# A nanobody interface with an ArsR family regulator from Chryseolinea

The target is an ArsR family transcriptional regulator from Chryseolinea, possibly a single domain of it, and the binder is a nanobody (VHH).

Target sequence: MNFENLITNDRRRKIFDAVMSQPGPFTIKQILSSAPDEGFNYYMVRELLQALTYRGFLTEESIRTNKAKGGRPTTLYILSKASR

Starting nanobody: QVQLAESGGGLVQPGGSLRLSCSASGGSGPILIMGWYRQAPGKQRELVASIFITGPVRTNYADSVKGRFTISRDNVEKRVYLEMNNLKPEDTAVYYCNAFAFFSDYWGQGTQVTVSS

The predicted pose of the binder on its target:
């Protein structure tokens, strides 16, 4: 495995760990902000979250963060509880 | 590229049991999630069960199989199993092993499970 592949695989593992350590509902931007030095990008995070959602480990909610006027909905992700 | 090999399918009467096995080989990085999907004639492929391969064990099941099917892993042998108990005719399908690695899905060839009296 070349050096670039090792870095990418390490980043994917770290994104997975960051997602799984969330104490409550979260957004993609919150994951990106939680480890700014790790080189996470929006696309890598979204792909993992979609894979987890498809497999039933996450649920998604649309929320509006600006209640005073029509803003765009934000996707909020909620982890299913861990099983043994 | 990850290669998956399923085994354990067959013909069984209602109320019977089968154990599917899937081995993973090849690939140059971690498999994050494995699972079992099934496709009955004329239907879309559907999730049956998923399990985390890396990190703490987490599992998910389709509602239709909860309490009857159990997914498990053996990370040393790079295998996952699906124990299917109290089988019903509606469980008849081709069962596929899936692995999620490197933002890609890898699929086995499928194994037929037939539940018929």
């Amino acid at each position: 495995m070349n050096f670039e592949n090792l870095i990418t695989n390490d980043r994917r593992r770290k994104i997975f760990d960051a997602v799984m350590s969330q104490p409550g509902p979260f957004t993609i931007k919150q994951i990106l902000s939680s480890a700014p030095d790790e080189g996470f990008n929006y696309y890598m995070v979204r792909e993992l979250l979609q894979a987890l959602t498809y497999r039933g480990f996450l649920t998604e909610e649309s929320i509006r963060t600006n209640k005073a006027k029509g803003g765009r909905p934000t996707t909020l992700y909620i982890l299913s509880k861990a099983s043994r | 590229q990850v290669q998956l090999a399923e085994s354990g399918g067959g013909l069984v009467q209602p109320g019977g049991s089968l154990r599917l096995s899937c081995s993973a080989s090849g690939g140059s990085g971690p498999i994050l999630i494995m699972g079992w999907y099934r496709q009955a004639p004329g239907k879309q492929r559907e999730l049956v069960a998923s399990i985390f391969i890396t990190g703490p064990v987490r599992t998910n099941y389709a509602d239709s199989v909860k309490g009857r099917f159990t997914i498990s892993r053996d990370n040393v042998e790079k295998r996952v199993y699906l124990e299917m108990n109290n089988l019903k005719p509606e469980d008849t399908a081709v069962y596929y092993c899936n692995a999620f690695a490197f933002f890609s899905d890898y699929w086995g060839q499928g194994t037929q499970v037939t539940v018929s009296s």

The site combines helical residues of the target, among them R12, F16, M20, M44, E47, L48 and R55, with loop residues such as F57 and S83. The nanobody meets it with all three complementarity-determining regions (CDRs) and part of its framework. Residues are numbered sequentially along each chain rather than by an antibody scheme, and every mutation is in the nanobody. All structures are computer models, and all outcomes are predictions drawn from them rather than measurements. Each candidate is built on and compared with the best design so far, initially the starting sequence.

## The CDR1 edge and the surface around target F57

The first candidate, S28T in CDR1, ranks about level with the start. S28 only grazes target M1 and N9, and threonine makes no consistent contact, so its extra methyl group appears to have nothing to engage.

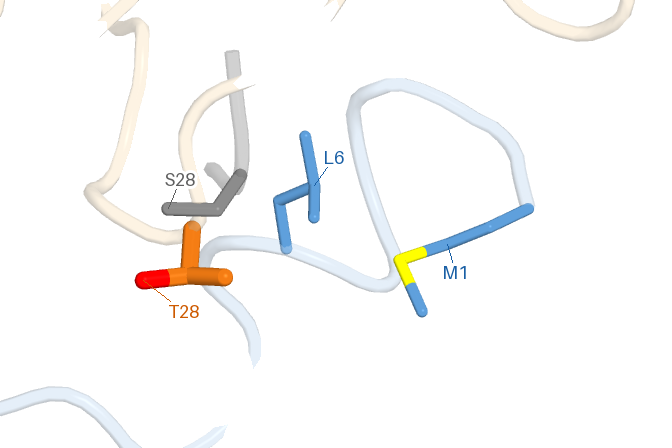
S28T near target M1 and L6, with the old side chain in gray, the new one in orange and target residues in blue. In every panel, a dashed line is a polar contact in that particular model; the text follows the consensus of the predictions, so the two can differ.

With I33D in CDR1 and F52W in CDR2, the modelled interface deteriorates sharply. I33 originally lies against target R55, while F52 occupies a hydrophobic patch formed by target F16, M20, L52 and F57. The mutant cannot be placed reliably. Burying a carboxylate or crowding the patch with a larger ring could each be responsible, and the pair does not separate them.

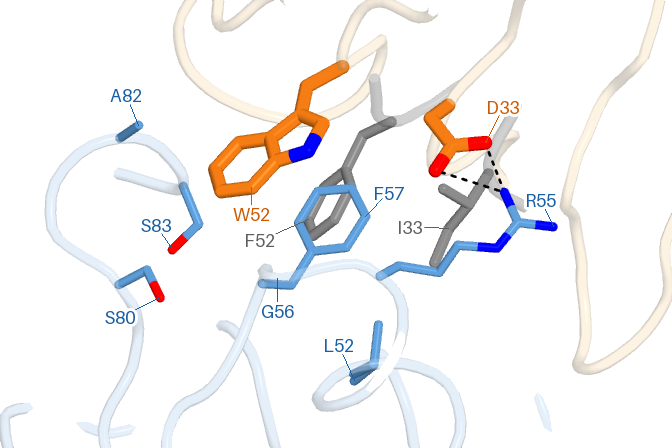
I33D and F52W, with target residues including L52, R55 and F57.

Combining F52R and R58D in CDR2 makes the nanobody far less likely to bind, by the model. Besides removing the aromatic ring, it replaces an arginine that touches target M20 and A82 and hydrogen-bonds to the backbone of S80. No dependable binding geometry emerges. A charge in the hydrophobic patch is a plausible cause, although the aspartate may contribute.

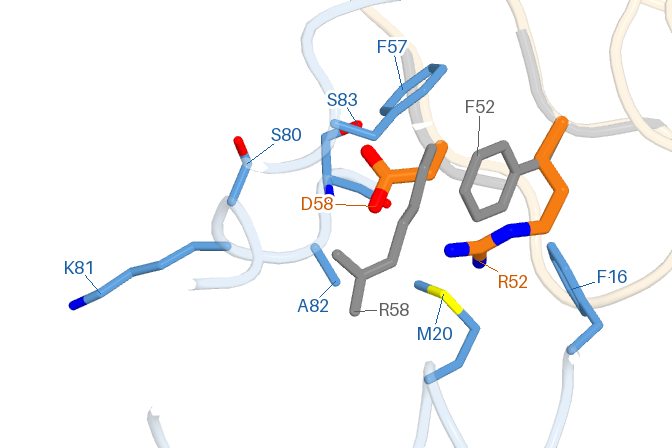
F52R and R58D laid onto the earlier design's pose, near target F16, M20, F57 and S80.

R58Y alone leaves the ranking essentially unchanged. Tyrosine keeps the contact with target M20 but gives up those with A82 and S80, suggesting that the arginine's charge and hydrogen bond are dispensable. The mutation is not retained.

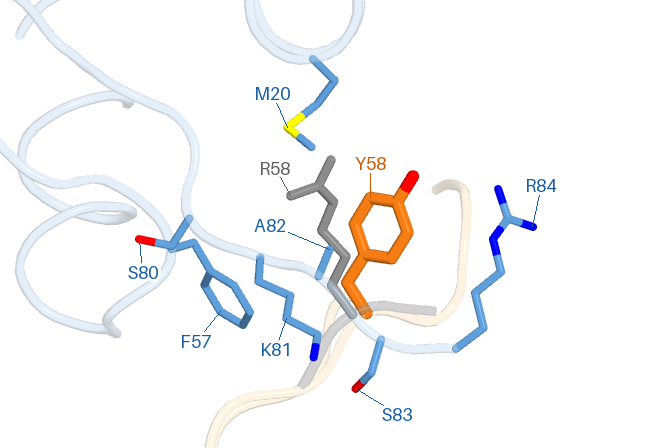
R58Y beside target M20, F57 and the segment from S80 to R84.

The candidate carrying P30Y in CDR1 and F103M in CDR3 ranks about the same as the start. Tyrosine touches target N9, as proline does. F103 rests against target R12, M44 and E47, whereas methionine reaches only E47. The lost contacts may be worth little, unless the two mutations offset each other.

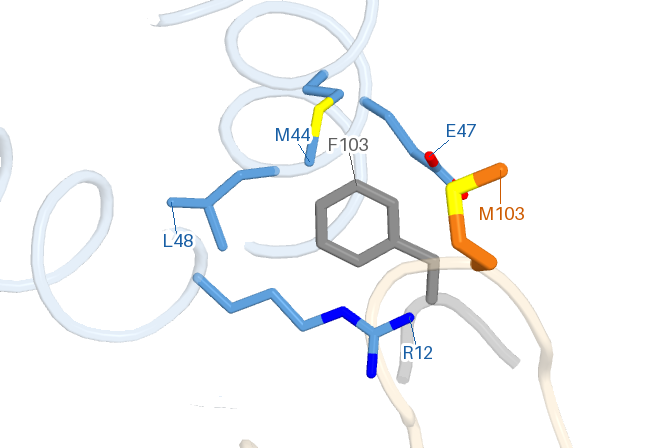
F103M with target R12, M44, E47 and L48.

S50E, in CDR2, ranks far lower. The small serine sits against target F57, and with glutamate the model finds no convincing arrangement. A longer, charged side chain probably cannot be accommodated or kept hydrated beside this ring.

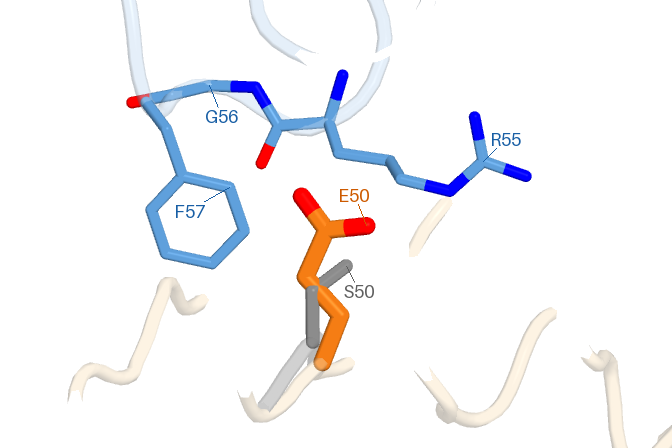
S50E laid onto the earlier design's pose, beside target R55, G56 and F57.

S50K puts the opposite charge at the same position, and the modelled interface deteriorates severely. Again no reliable complex replaces the one in which serine meets target F57. Since both charges are disfavored, the likely problem is size or burial of charge, whatever its sign.

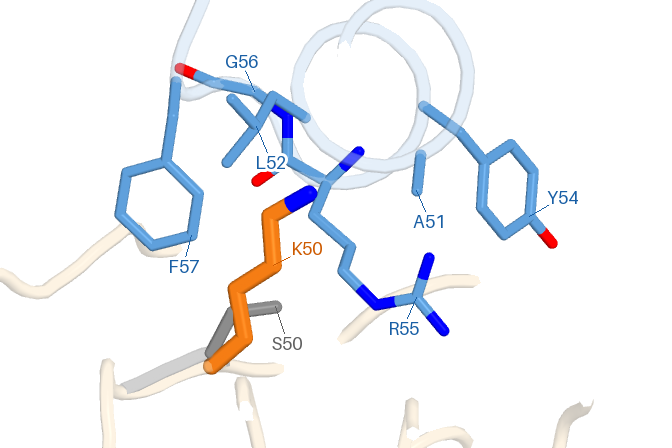
S50K laid onto the earlier design's pose, among target residues including Y54, R55 and F57.

With I33T, the nanobody is less likely to bind, by the model. Isoleucine offers target R55 a nonpolar surface, and the threonine variant's placement is uncertain. Threonine is also branched, but smaller and more polar, so position 33 seems to need hydrophobic bulk. That reading also fits the earlier candidate containing I33D.

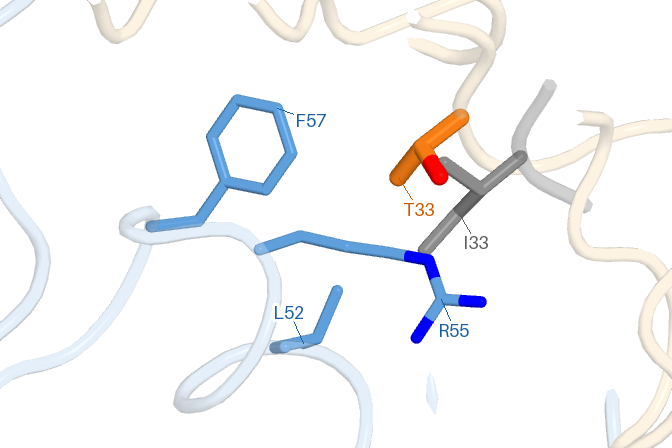
I33T near target L52, R55 and F57.

T59L, in CDR2, makes no appreciable difference to the ranking. A hydrogen bond to target S83 gives way to simple packing against the same residue, apparently an even exchange. The starting sequence remains the best design so far.

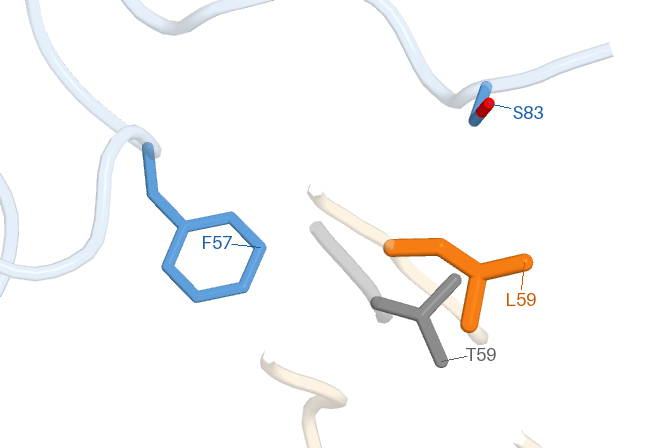
T59L with target F57 and S83.

## CDR3 and the helical surface around target R12 and L48

F100W, in CDR3, ranks higher and becomes the best design so far. Phenylalanine contacts target A51 and R55. Tryptophan keeps both, extends to E47 and L48, and hydrogen-bonds to E47. Elsewhere, nanobody S50 gains contact with target R55, while F103 gains a backbone hydrogen bond to target E47 and loses contact with R12. The indole probably helps by covering more of the helix, and it supplies a hydrogen-bond donor that phenylalanine lacks.

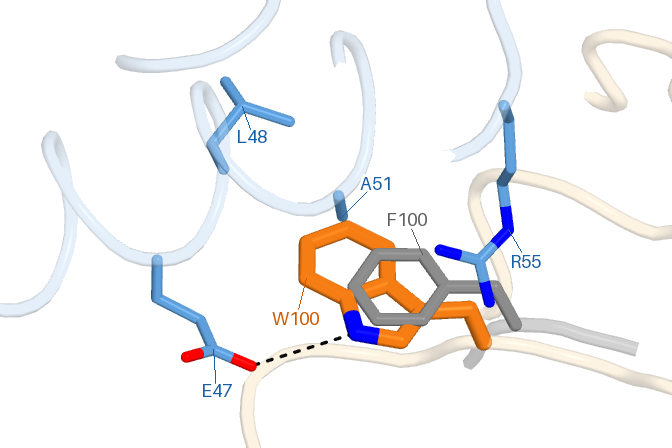
F100W against target E47, L48, A51 and R55.

When F102D and F103W are added in CDR3, the modelled interface improves, and both are carried forward. In the F100W design, F102 lies against target R12, M44 and L48. Aspartate instead forms a salt bridge and a backbone hydrogen bond with R12. Meanwhile W103 spreads beyond the old ring's partners, target M44 and E47, to R12, I15 and L48, and hydrogen-bonds to the backbone of M44.

The two residues seem to divide the work, one pairing with the charge and the other covering nonpolar surface, but neither can be credited alone. Nanobody S28 also gains a backbone hydrogen bond to target N9. Hydrogen bonds from T54 to target R13 and from W100 to target E47 disappear, so the latter is apparently not essential.

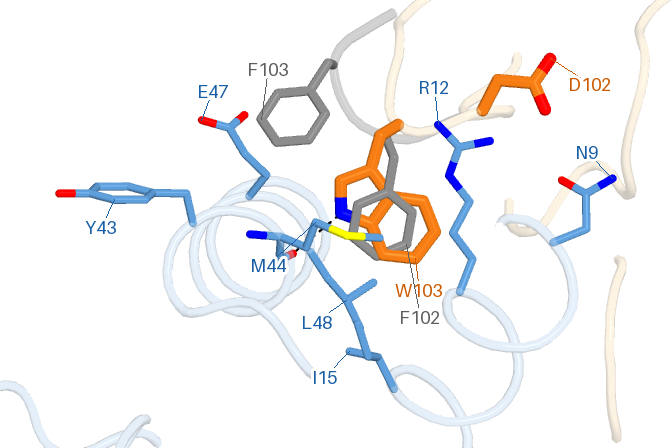
F102D and F103W among target residues including R12, I15, M44, E47 and L48.

W103I ranks far lower than this design and is discarded. Isoleucine loses the tryptophan's broad packing and its hydrogen bond, and only brushes target N9 and R12. The nanobody shifts, breaking the salt bridge from D102 to target R12 and the bond from S28 to target N9. New contacts from L32 to target R12 and from S50 to the backbone of target R55 do not compensate. In this background, the large ring appears to anchor CDR3.

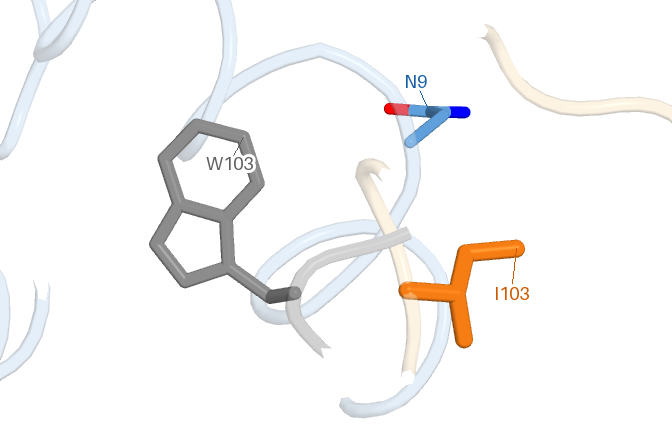
W103I near target N9, with the old binder laid onto the new pose.

## CDR1 and CDR2 around target F16 and F57

L32D, in CDR1, ranks alongside the best design so far and is not kept. Aspartate preserves leucine's contact with target F16 and adds a salt bridge to R12. Nanobody P30, I33 and W103 gain contacts, but the backbone hydrogen bonds from S28 to target N9 and from D102 to target R12 are lost. Gains and losses may cancel, particularly as R12 already has an acidic partner.

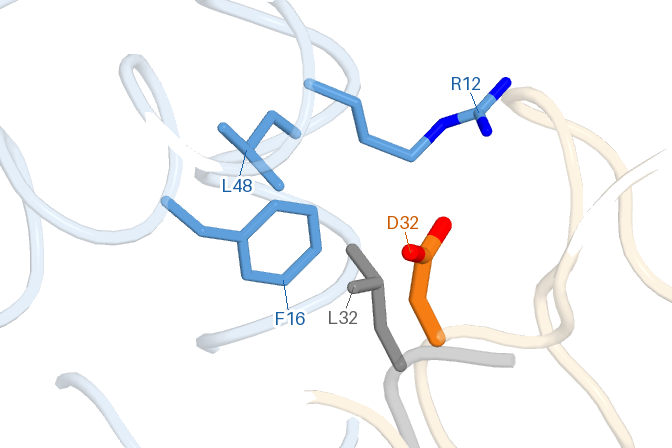
L32D with target R12, F16 and L48.

T59E leaves the nanobody about as likely to bind, by the model, and threonine stays. In the current complex T59 only skims target F57 and A82, and glutamate is similarly loose against F57 and S83. As with T59L, the position seems tolerant of different side chains.

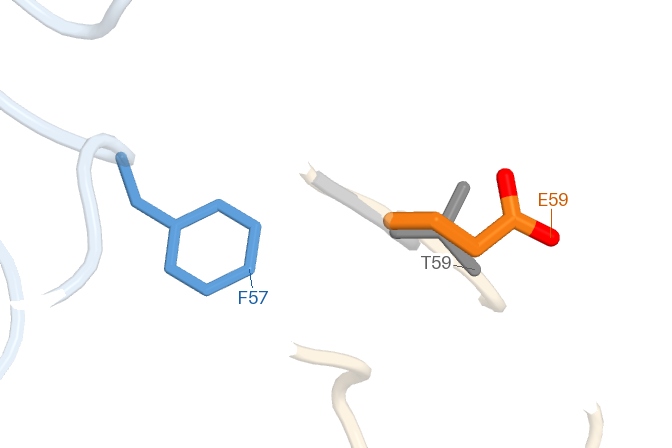
T59E beside target F57.

With F52I, the modelled interface improves, giving a new best design so far. Isoleucine retains contact with target F16, M20 and F57, while target L52 is now met by nanobody I33. In addition, S50 hydrogen-bonds to the backbone of target R55, and R58 reaches target F57. A smaller hydrophobic residue may let its neighbors settle closer. This fits the poor results with tryptophan and arginine here, although neither was tested alone.

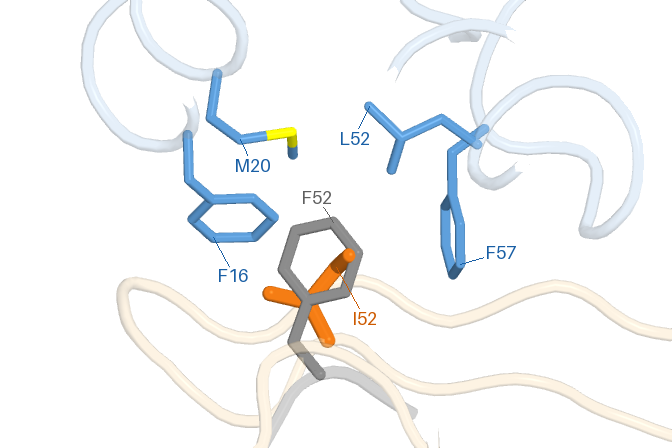
F52I among target F16, M20, L52 and F57.

T54E, in CDR2, ranks about the same and is not adopted. Threonine touches target R13, whereas glutamate forms a salt bridge with it and contacts F16. Nanobody T59, however, loses a hydrogen bond to target S83. That loss, or the cost of partly dehydrating two charges, may offset the new pairing.

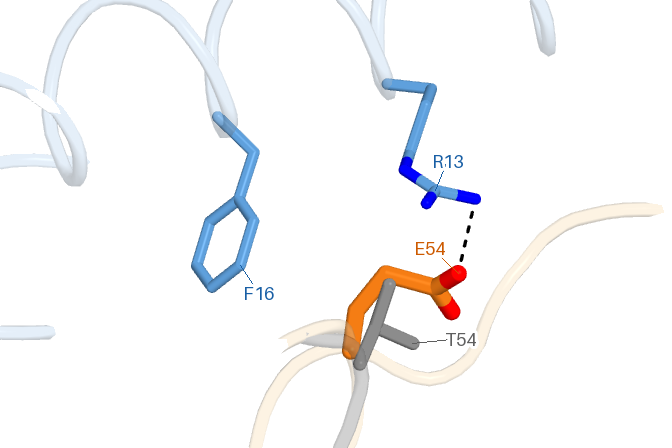
T54E with target R13 and F16.

After L32M, the modelled interface is neither better nor worse, and leucine remains. Methionine keeps the contact with target F16 and adds R12, while nanobody P30 and T54 gain contacts with target N9 and F16, respectively. The contacts do not explain the lack of improvement.

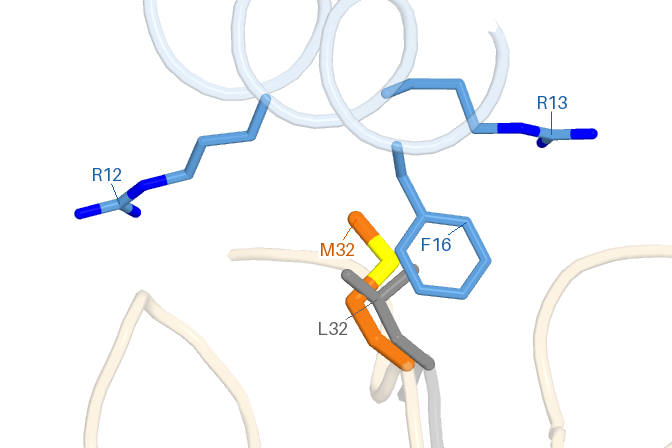
L32M near target R12, R13 and F16.

## The interface as a whole

The best design overall carries F52I, F100W, F102D and F103W. It ranks far higher than the start, and its interface is predicted with confidence.

Final nanobody: QVQLAESGGGLVQPGGSLRLSCSASGGSGPILIMGWYRQAPGKQRELVASIIITGPVRTNYADSVKGRFTISRDNVEKRVYLEMNNLKPEDTAVYYCNAWADWSDYWGQGTQVTVSS

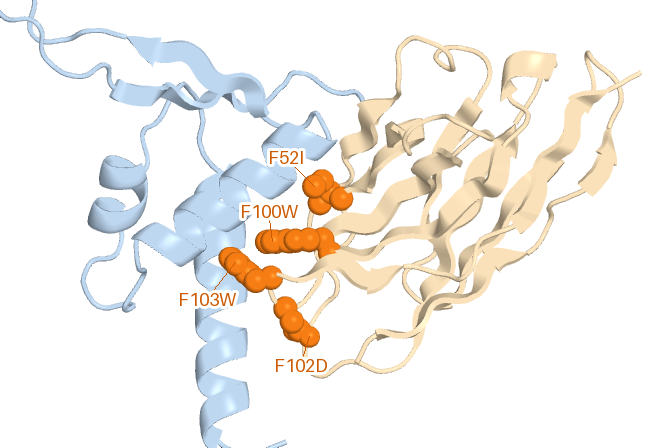
The whole final complex, with the target in pale blue, the binder in pale orange and the side chains that differ from the start as orange spheres.

The predictions favor a binder that lays large aromatic side chains across the target's helical surface, with W100 against L48, A51 and R55, and W103 against R12, M44, E47 and L48. They also favor an acidic residue at 102 facing target R12, at least in combination with W103. Over the patch of target F16, M20, L52 and F57, they prefer medium-sized hydrophobic residues at binder positions 33 and 52 and a small serine at 50. Target R55 is held by a salt bridge from nanobody D105 and by hydrogen bonds from S50, N60 and N98, although of these only S50 was mutated.

Binder positions 28, 32, 54, 58 and 59 tolerate the single mutations tried, and extra salt bridges from 32 or 54 bring no predicted gain in binding. The predictions argue against long charged side chains at 50, polar ones at 33 and replacement of W103 with isoleucine. Less certainly, because the evidence comes from paired mutations, they also argue against added bulk or charge at 52.